# Side-chain requirements for a nanobody against a Haloferacales HEAT repeat protein

The surface covered by the nanobody on this HEAT repeat domain-containing protein from Haloferacales consists of two helical stretches and nearby loops. It mixes hydrophobic side chains with polar and charged groups.

Target sequence: MSASPRSSFQKAVSKQTPAQAREDAINRLIESGATRELRTIVLASGLDARFRRQAIDGLGRANGTAALEMLAGDRSLHPVLRSRAKELQ

Starting nanobody: QVQLVESGGGLVQPGGSLRLSCAASGSTFSIFGMGWYRQAPGKQRELVAHITNDGSTNYADSVKGRFTISRDNAKNTVYLQMNSLKPEDTAVYYCNEVLSIKPGGRTLVIRIGDSWGQGTQVTVSS

Here is the predicted structure of the unmutated complex.
């Protein structure tokens, strides 16, 4: 039984979910190529930086070229994350 | 996992008021925001109001100044106070969990919940 991208996404963004389970959920999104969900996590400014950074790194591994291009051009995104998106292109 | 039950709808005359309730339950409590959507016959479902986890609110232009969204975290309940109701407010109203993000600086509200409840019918007619 595999978790759906939506289920993994819900776990990743839930503050009630323990940090390890949130990290595991993001890894499942990366493995399934869920680039839309990963991009949303990067853009969720209320999430802990560790999860946002994990998601943007995961876009590089999940062949998320379109999402990375969009993030690299998003001037409202935190500069560190925007620079990371440029590096991963 | 999260179950949402809408209530409070009914038949009301133009200019009247209604208060909708959205009770959340389930094994995982939401720490997201909540949004109220409506769908009139033959129309697409549209977001009319949302409230973030930290209490910030936003409204569609068509309801701004007339509708107020509020949240009682202790009761896991979200309300939509609808005043000065108009015939064009006639629709089935639904709630759902949402996440607000700002791609390119513009607010985008992403529905988190994976299904819709039955909704609650609001009919504004003389």
């Amino acid at each position: 039984m595999s978790a759906s991208p939506r289920s993994s996404f819900q776990k990743a963004v839930s503050k009630q979910t323990p940090a390890q389970a949130r990290e595991d959920a993001i890894n499942r999104l990366i493995e399934s190529g869920a680039t839309r969900e990963l991009r949303t996590i990067v853009l969720a400014s209320g999430l802990d930086a560790r999860f946002r950074r994990q998601a943007i790194d995961g876009l590089g591994r999940a062949n998320g070229t379109a999402a990375l291009e969009m993030l690299a051009g998003d001037r409202s995104l935190h500069p560190v994350l925007r620079s990371r998106a440029k590096e991963l292109q | 996992q999260v179950q949402l039950v809408e209530s409070g709808g009914g038949l009301v005359q133009p200019g009247g008021s209604l208060r909708l309730s959205c009770a959340a339950s389930g094994s995982t409590f939401s720490i997201f925001g909540m949004g109220w959507y409506r769908q009139a016959p033959g129309k697409q479902r549209e977001l009319v109001a949302h409230i973030t986890n930290d209490g910030s609110t936003n409204y569609a232009d068509s309801v701004k100044g007339r509708f107020t969204i509020s949240r009682d975290n202790a009761k896991n309940t979200v309300y939509l106070q609808m005043n000065s109701l108009k015939p064009e407010d006639t629709a089935v109203y639904y709630c759902n969990e949402v996440l607000s993000i700002k791609p390119g600086g513009r607010t985008l509200v992403i529905r988190i919940g994976d299904s819709w409840g039955q909704g609650t019918q609001v009919t504004v007619s003389s």

All structures and binding outcomes here come from prediction rather than measurement. Numbering is sequential along each chain and follows no antibody scheme.

Initially, CDR3 supplies most of the interface. Binder Leu99, Ile101 and Ile112 rest against target Ala44, Leu43 and Phe9, respectively. Binder residues 111 to 114 gather around target Arg6, while binder Lys102 and Gly104 form backbone hydrogen bonds to target Ser76 and Asp74. From CDR1, Phe32 meets target Val13.

## 1. F29Y, S30D and N53S

The first mutant combines F29Y, S30D and N53S, and is predicted to enhance binding. In CDR1, Ser30 has no stable partner, whereas Asp30 lies against target Lys15 and forms a salt bridge. Positions 29 and 53 make no lasting contact before or after. Elsewhere, binder Ile110 gains target Thr40 and binder Ile112 loses target Phe9. The charge pair is the likeliest explanation, although it is not isolated. This mutant becomes the current lead.

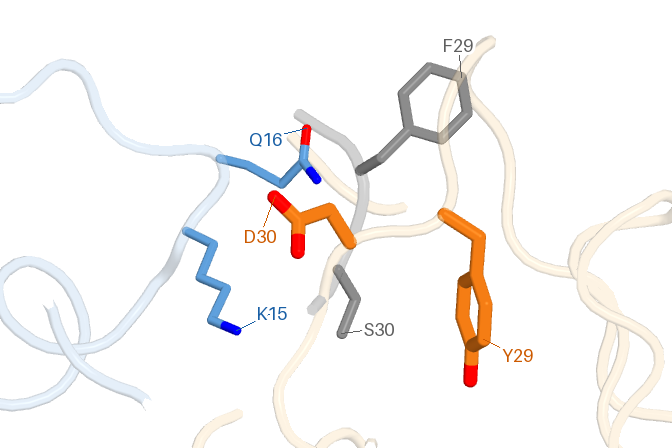
S30D and F29Y near target Lys15 and Gln16, with the old binder laid onto the new pose, old side chains in gray, new ones in orange and target residues in blue. These views use one predicted model apiece and draw its polar contacts as dashes; the description keeps to bonds found in a majority of the models.

## 2. G104E

With G104E introduced, predicted affinity falls. Glu104 keeps the backbone hydrogen bond to target Asp74 and now presses against that residue, while binder Leu99 loses target Ala44. Neighbouring carboxylates may repel, or CDR3 may need glycine's flexibility. Gly104 is retained.

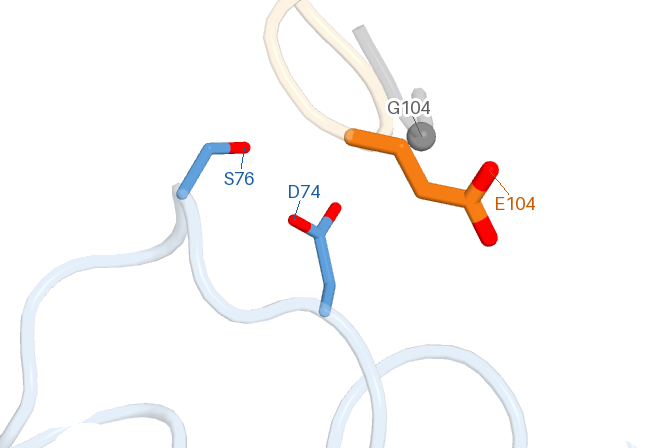
G104E beside target Asp74 and Ser76.

## 3. R111P

With R111P in place, the target is predicted to be engaged far worse than by the current lead. Binder Arg111 makes a backbone hydrogen bond to target Arg6, despite their like charges. Proline removes the charge but restricts the backbone, which this version of CDR3 may not accommodate. The mutant has no reliable placement on the target and is set aside.

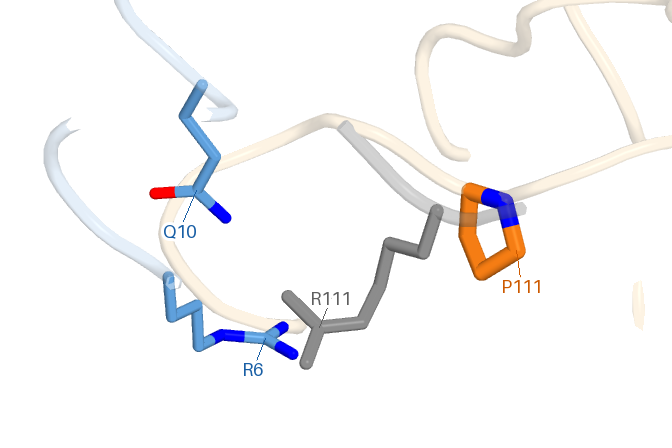
R111P with target Arg6 and Gln10.

## 4. L99I, G104P and I112V

Computed against the current lead, L99I, G104P and I112V are together strongly negative for binding. In the lead, Leu99 touches target Ala44, Gly104 bonds to target Asp74, and Ile112 meets target Gln10 and Val13. Altered branching, a stiffer backbone or a shorter side chain could each be responsible, and no dependable structure distinguishes them. None is kept.

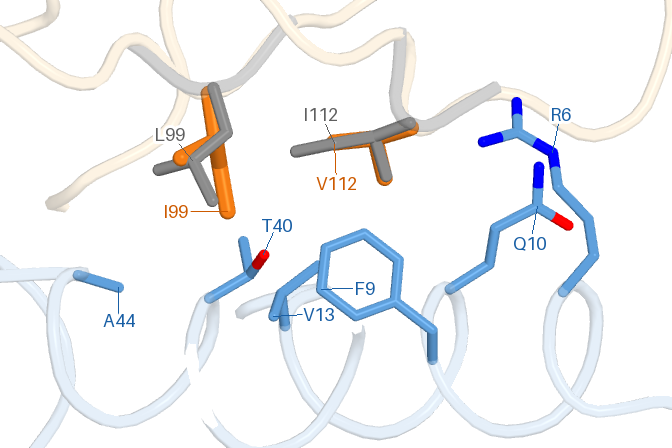
I112V and L99I laid onto the earlier pose, near target Phe9, Gln10, Val13 and Ala44.

## 5. L99T

It would seem that L99T leaves predicted affinity much lower. Binder Leu99 covers the methyl group of target Ala44. Threonine is shorter and polar, so it probably cannot fill this hydrophobic site, although its own contacts are uncertain. Leucine stays.

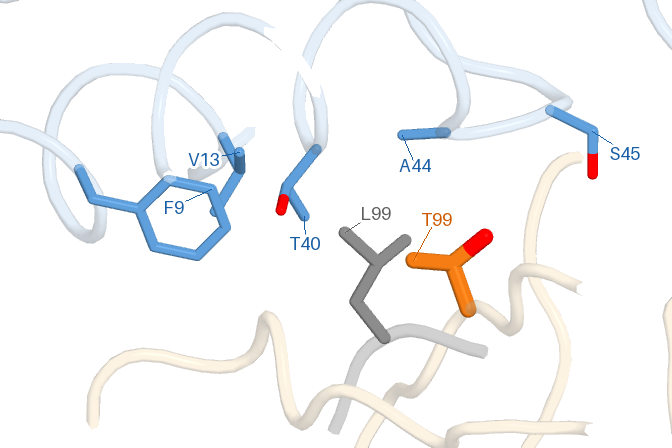
L99T among target Phe9, Val13, Thr40 and Ala44.

## 6. G104K

Between G104K and the current lead, the predicted advantage goes to the lead, which is retained. The mutant is not placed securely enough to tell whether the bond to target Asp74 survives. Since lysine and glutamate both lose ground, glycine's small size or backbone freedom appears more important than charge.

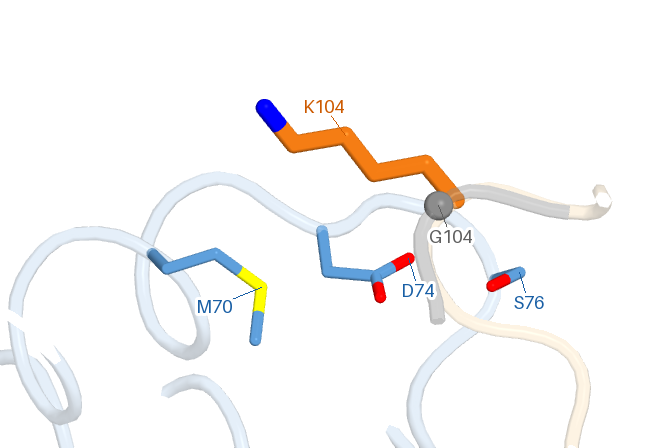
G104K near target Met70, Asp74 and Ser76.

## 7. D30S, F32W, I101V and I110V

For D30S, F32W, I101V and I110V, the prediction is greatly reduced binding. Serine cannot keep the salt bridge to target Lys15, and tryptophan enlarges a ring already fitted against target Val13, Lys15, Gly46 and Leu47. The valines shorten side chains that between them cover target Thr40 and Leu43. No credible complex emerges to separate these effects, and the mutant is dropped.

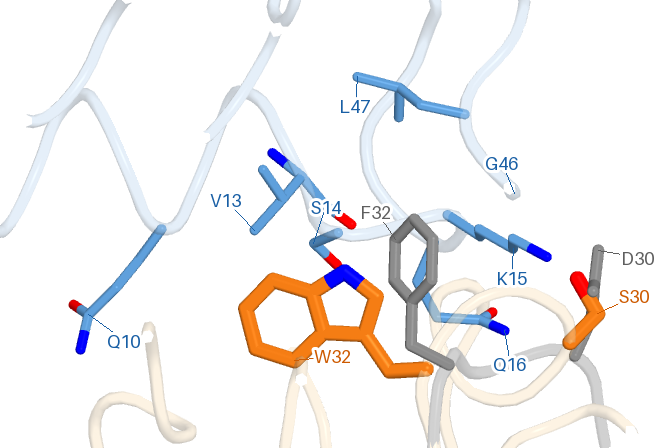
F32W and D30S laid onto the earlier pose, with target Val13, Lys15, Gly46 and Leu47.

## 8. S56T, S100P, R111P and G113L

With S56T, S100P, R111P and G113L introduced, modelled affinity rises. Binder Pro111 keeps the backbone bond to target Arg6 without placing a positive charge beside it. Binder Leu113 exchanges glycine's bond to that arginine for glancing contact with target Arg6 and Gln10, while positions 56 and 100 still lack steady partners. Binder Leu99 gains target Val13, but binder Lys102 and Ile110 lose target Ser76 and Thr40.

Because R111P alone is strongly unfavourable, its effect evidently depends on its companions. Pro100 might help shape the loop, but no mutant tests this separately. All four replacements enter the current lead.

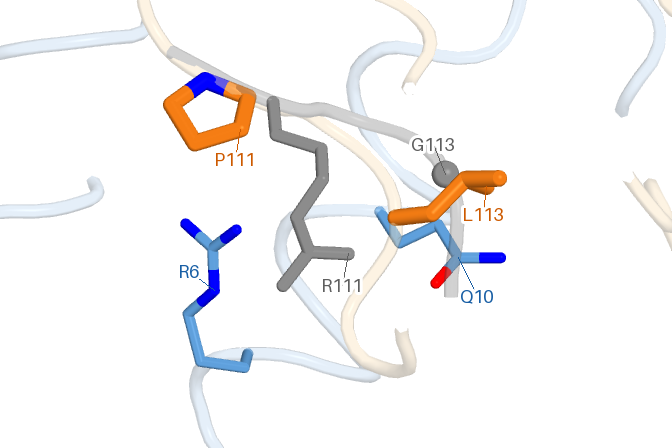
R111P and G113L beside target Arg6 and Gln10.

## 9. F32L, I101F and L113I

With F32L, I101F and L113I in place, computed engagement is far poorer than in the current lead. Binder position 32 loses its ring beside target Gly46 and Leu47, while position 101 acquires one where isoleucine fits against target Thr40, Leu43 and Ala44. These changes plausibly outweigh that at the lightly engaged position 113, though the mutant's pose is unresolved. The lead stands.

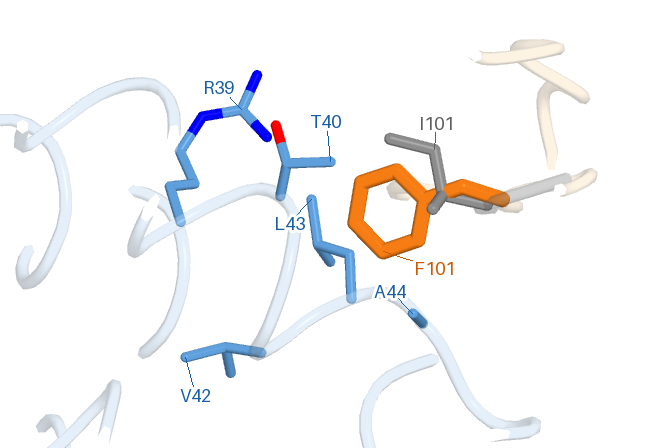
I101F laid onto the earlier pose, near target Thr40, Leu43 and Ala44.

## 10. L99F

Computed against the current lead, L99F is sharply negative for binding. Binder Leu99 now touches both Val13 and Ala44 of the target, whereas the mutant finds no convincing position. Taken with L99T, this suggests that the site needs leucine's shape as well as its hydrophobicity. The replacement is discarded.

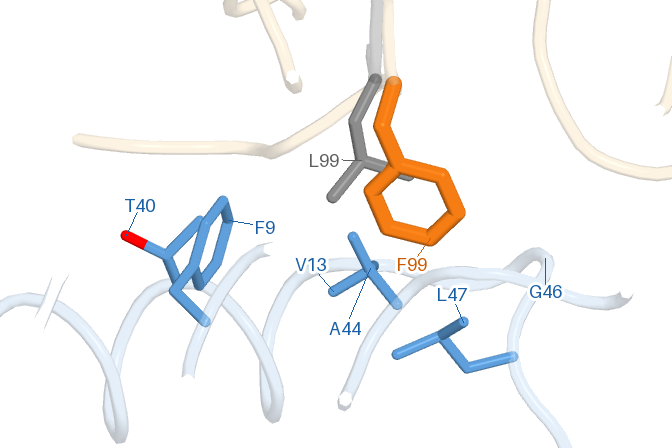
L99F laid onto the earlier pose, among target Phe9, Val13 and Ala44.

## 11. I101L

I101L appears to leave predicted affinity far lower. Binder Ile101 nestles against target Thr40, Leu43 and Ala44, and its isomer yields no trustworthy complex. As size and hydrophobicity hardly change, the position of the branch probably matters. Isoleucine remains.

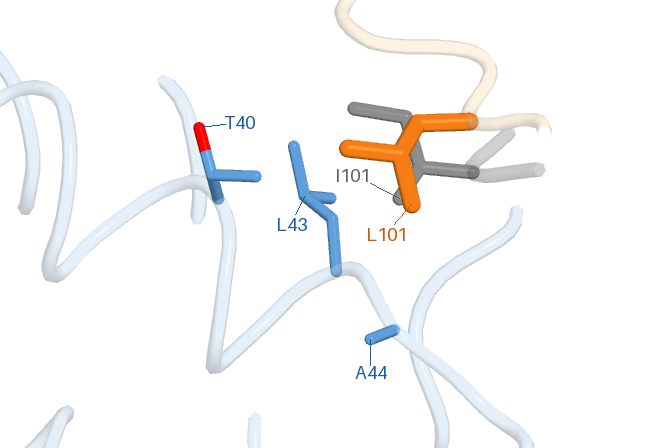
I101L against target Thr40, Leu43 and Ala44.

## 12. G104P, P111L and I112V

Comparing G104P, P111L and I112V with the current lead gives the lead a large predicted advantage. The first two replacements alter backbone freedom where CDR3 bonds to target Asp74 and Arg6, and the third shortens the side chain lying on target Gln10 and Val13. A distorted loop is plausible, but the new contacts cannot be established. None is carried forward.

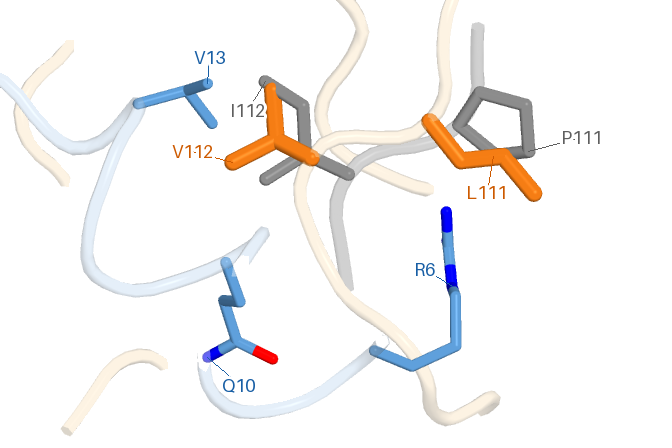
I112V and P111L laid onto the earlier pose, with target Arg6, Gln10 and Val13.

## 13. S27L, D30L, I101M and D114W

The combination of S27L, D30L, I101M and D114W is predicted to reduce binding severely. Binder Ser27 only grazes target Gln16, but binder Asp30 and Asp114 lie against target Lys15 and Arg6. Hydrophobic replacements remove that charge complementarity, while methionine removes the branch at position 101. Without a reliable structure the cause stays open, and the lead is unchanged.

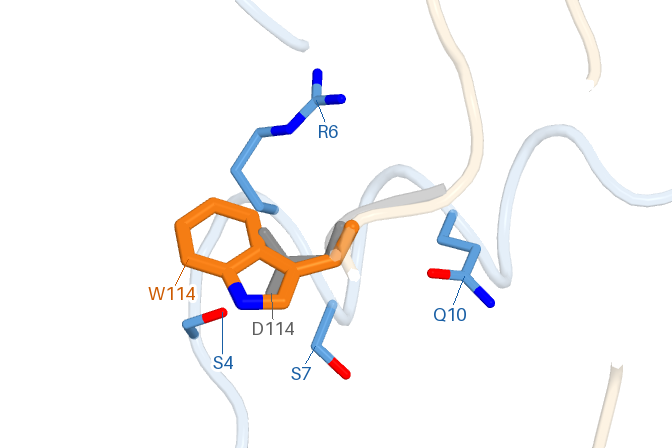
D114W laid onto the earlier pose, near target Ser4, Arg6, Ser7 and Gln10.

## 14. L99Y, I101L, G105L and I112L

With L99Y, I101L, G105L and I112L introduced, expected affinity drops steeply. The mutant reshapes the side chains covering target Val13, Leu43 and Ala44, and replaces a glycine whose backbone bonds to target Ser76. Its pose is uncertain, but I101L is already damaging alone and could suffice to explain the loss. The set is rejected.

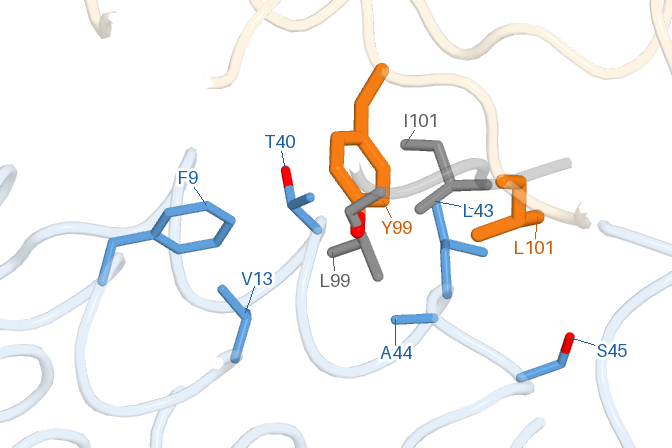
I101L and L99Y with target Phe9, Val13, Thr40, Leu43 and Ala44.

## 15. F32V, P111I and D114E

With F32V, P111I and D114E in place, modelled engagement is much weaker than in the current lead. Valine probably cannot span the target surface from Val13 to Leu47 as binder Phe32 does. Beside target Arg6, isoleucine releases proline's constraint and glutamate lengthens the acidic side chain. No clear pose reveals which matters most, and none is adopted.

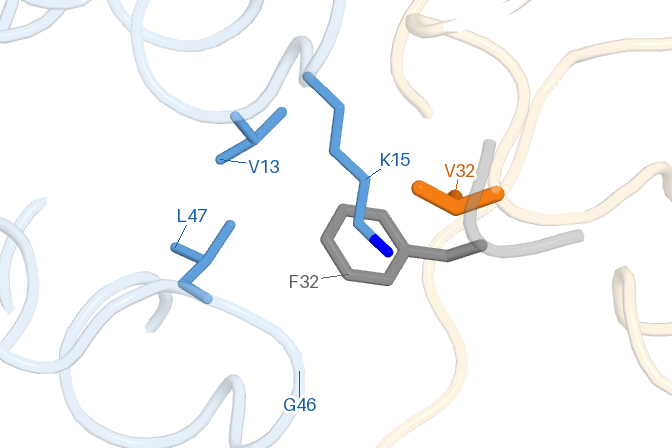
F32V laid onto the earlier pose, beside target Val13, Lys15, Gly46 and Leu47.

## 16. S27G, F32W, I112W and D114T

The computed outcome of S27G, F32W, I112W and D114T is heavily negative for binding. The tryptophans may crowd target Val13, which binder Phe32 and Ile112 both touch. Threonine also removes a negative charge near target Arg6, while position 27 is peripheral. The mutant cannot be placed reliably and is abandoned.

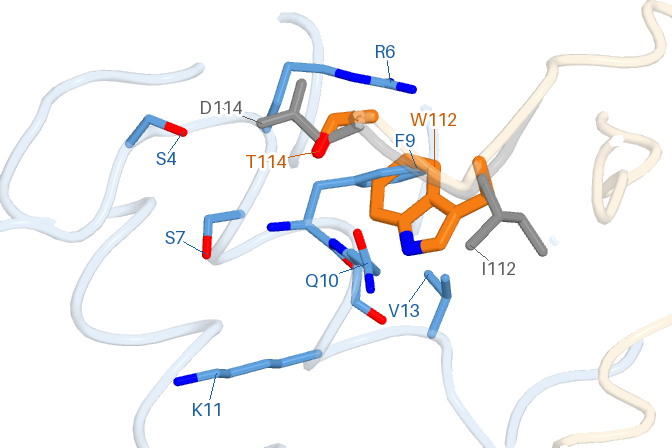
I112W and D114T laid onto the earlier pose, near target Arg6, Phe9, Gln10 and Val13.

## 17. I101T

It would seem that I101T leaves predicted affinity lower. Binder Thr101 keeps target Leu43 but loses target Thr40 and Ala44, and the nanobody shifts. Binder Phe32 leaves target Lys15 and Leu47, while binder Leu99 moves from target Val13 to Leu43. New contacts from binder Ile31 to target Val13 and binder Lys102 to target Asp74 apparently do not compensate. Threonine shares isoleucine's β-branch, perhaps explaining why it costs less than leucine. Ile101 is kept.

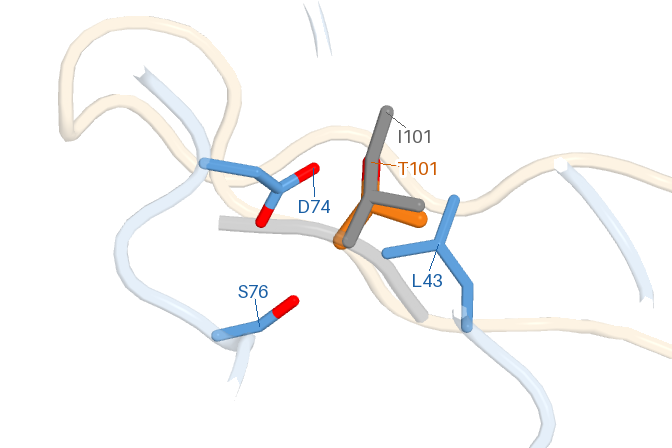
I101T with target Leu43, Asp74 and Ser76, the old binder laid onto the new pose.

## 18. T52I

Between T52I and the current lead, a large predicted advantage goes to the mutant. Neither side chain at this CDR2 position contacts the target steadily. Elsewhere, binder Leu99 gains target Phe9, binder Ile110 regains target Thr40, and binder Leu113 forms a backbone bond to target Arg6. Isoleucine may improve packing within the nanobody, but direct contacts do not explain the gain. The replacement is kept.

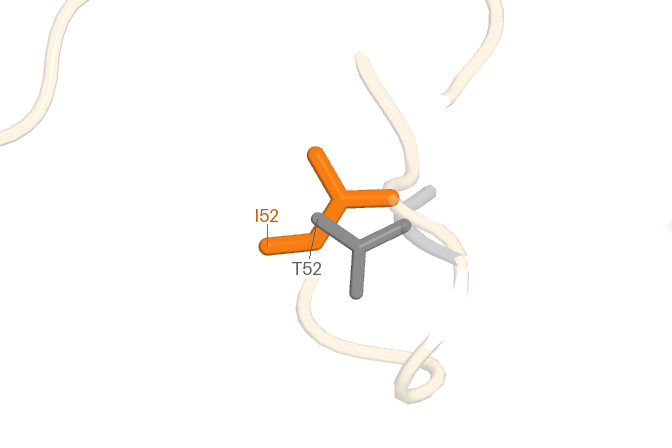
T52I, with no target residue close enough to be drawn.

## The resulting interface

The best design is mutant 18, which carries F29Y, S30D, T52I, N53S, S56T, S100P, R111P and G113L and is predicted to bind far better than the starting nanobody.

Final sequence: QVQLVESGGGLVQPGGSLRLSCAASGSTYDIFGMGWYRQAPGKQRELVAHIISDGTTNYADSVKGRFTISRDNAKNTVYLQMNSLKPEDTAVYYCNEVLPIKPGGRTLVIPILDSWGQGTQVTVSS

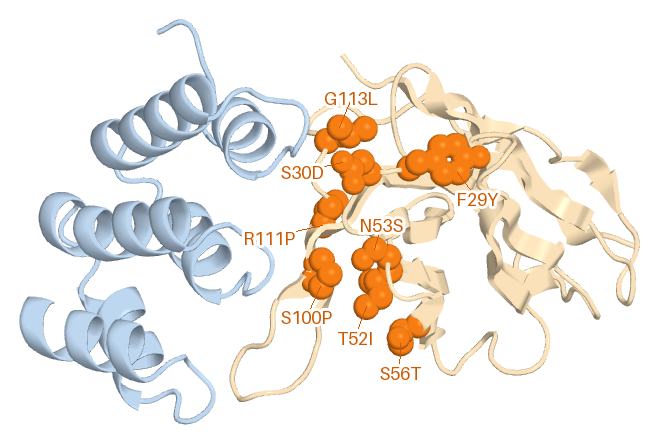
The final complex, with the target in pale blue, the binder in pale orange and side chains that differ from the start as orange spheres.

The predictions favor closely fitted aliphatic side chains at the centre: binder Leu99 on target Phe9, Val13 and Ala44, and binder Ile101 on target Thr40, Leu43 and Ala44. Binder Phe32, Ile110 and Ile112 extend this packing, and binder Asp30 and Asp114 complement target Lys15 and Arg6, although these positions are tested only in combinations.

They also favor a CDR3 backbone able to bond to target Arg6, Asp74 and Ser76, with glycine at binder position 104, and isoleucine away from the interface at 52. Proline at 111 is favored only alongside its accompanying replacements. The changes to avoid are polar or aromatic residues at 99, altered branching or added polarity at 101, and either charge at 104.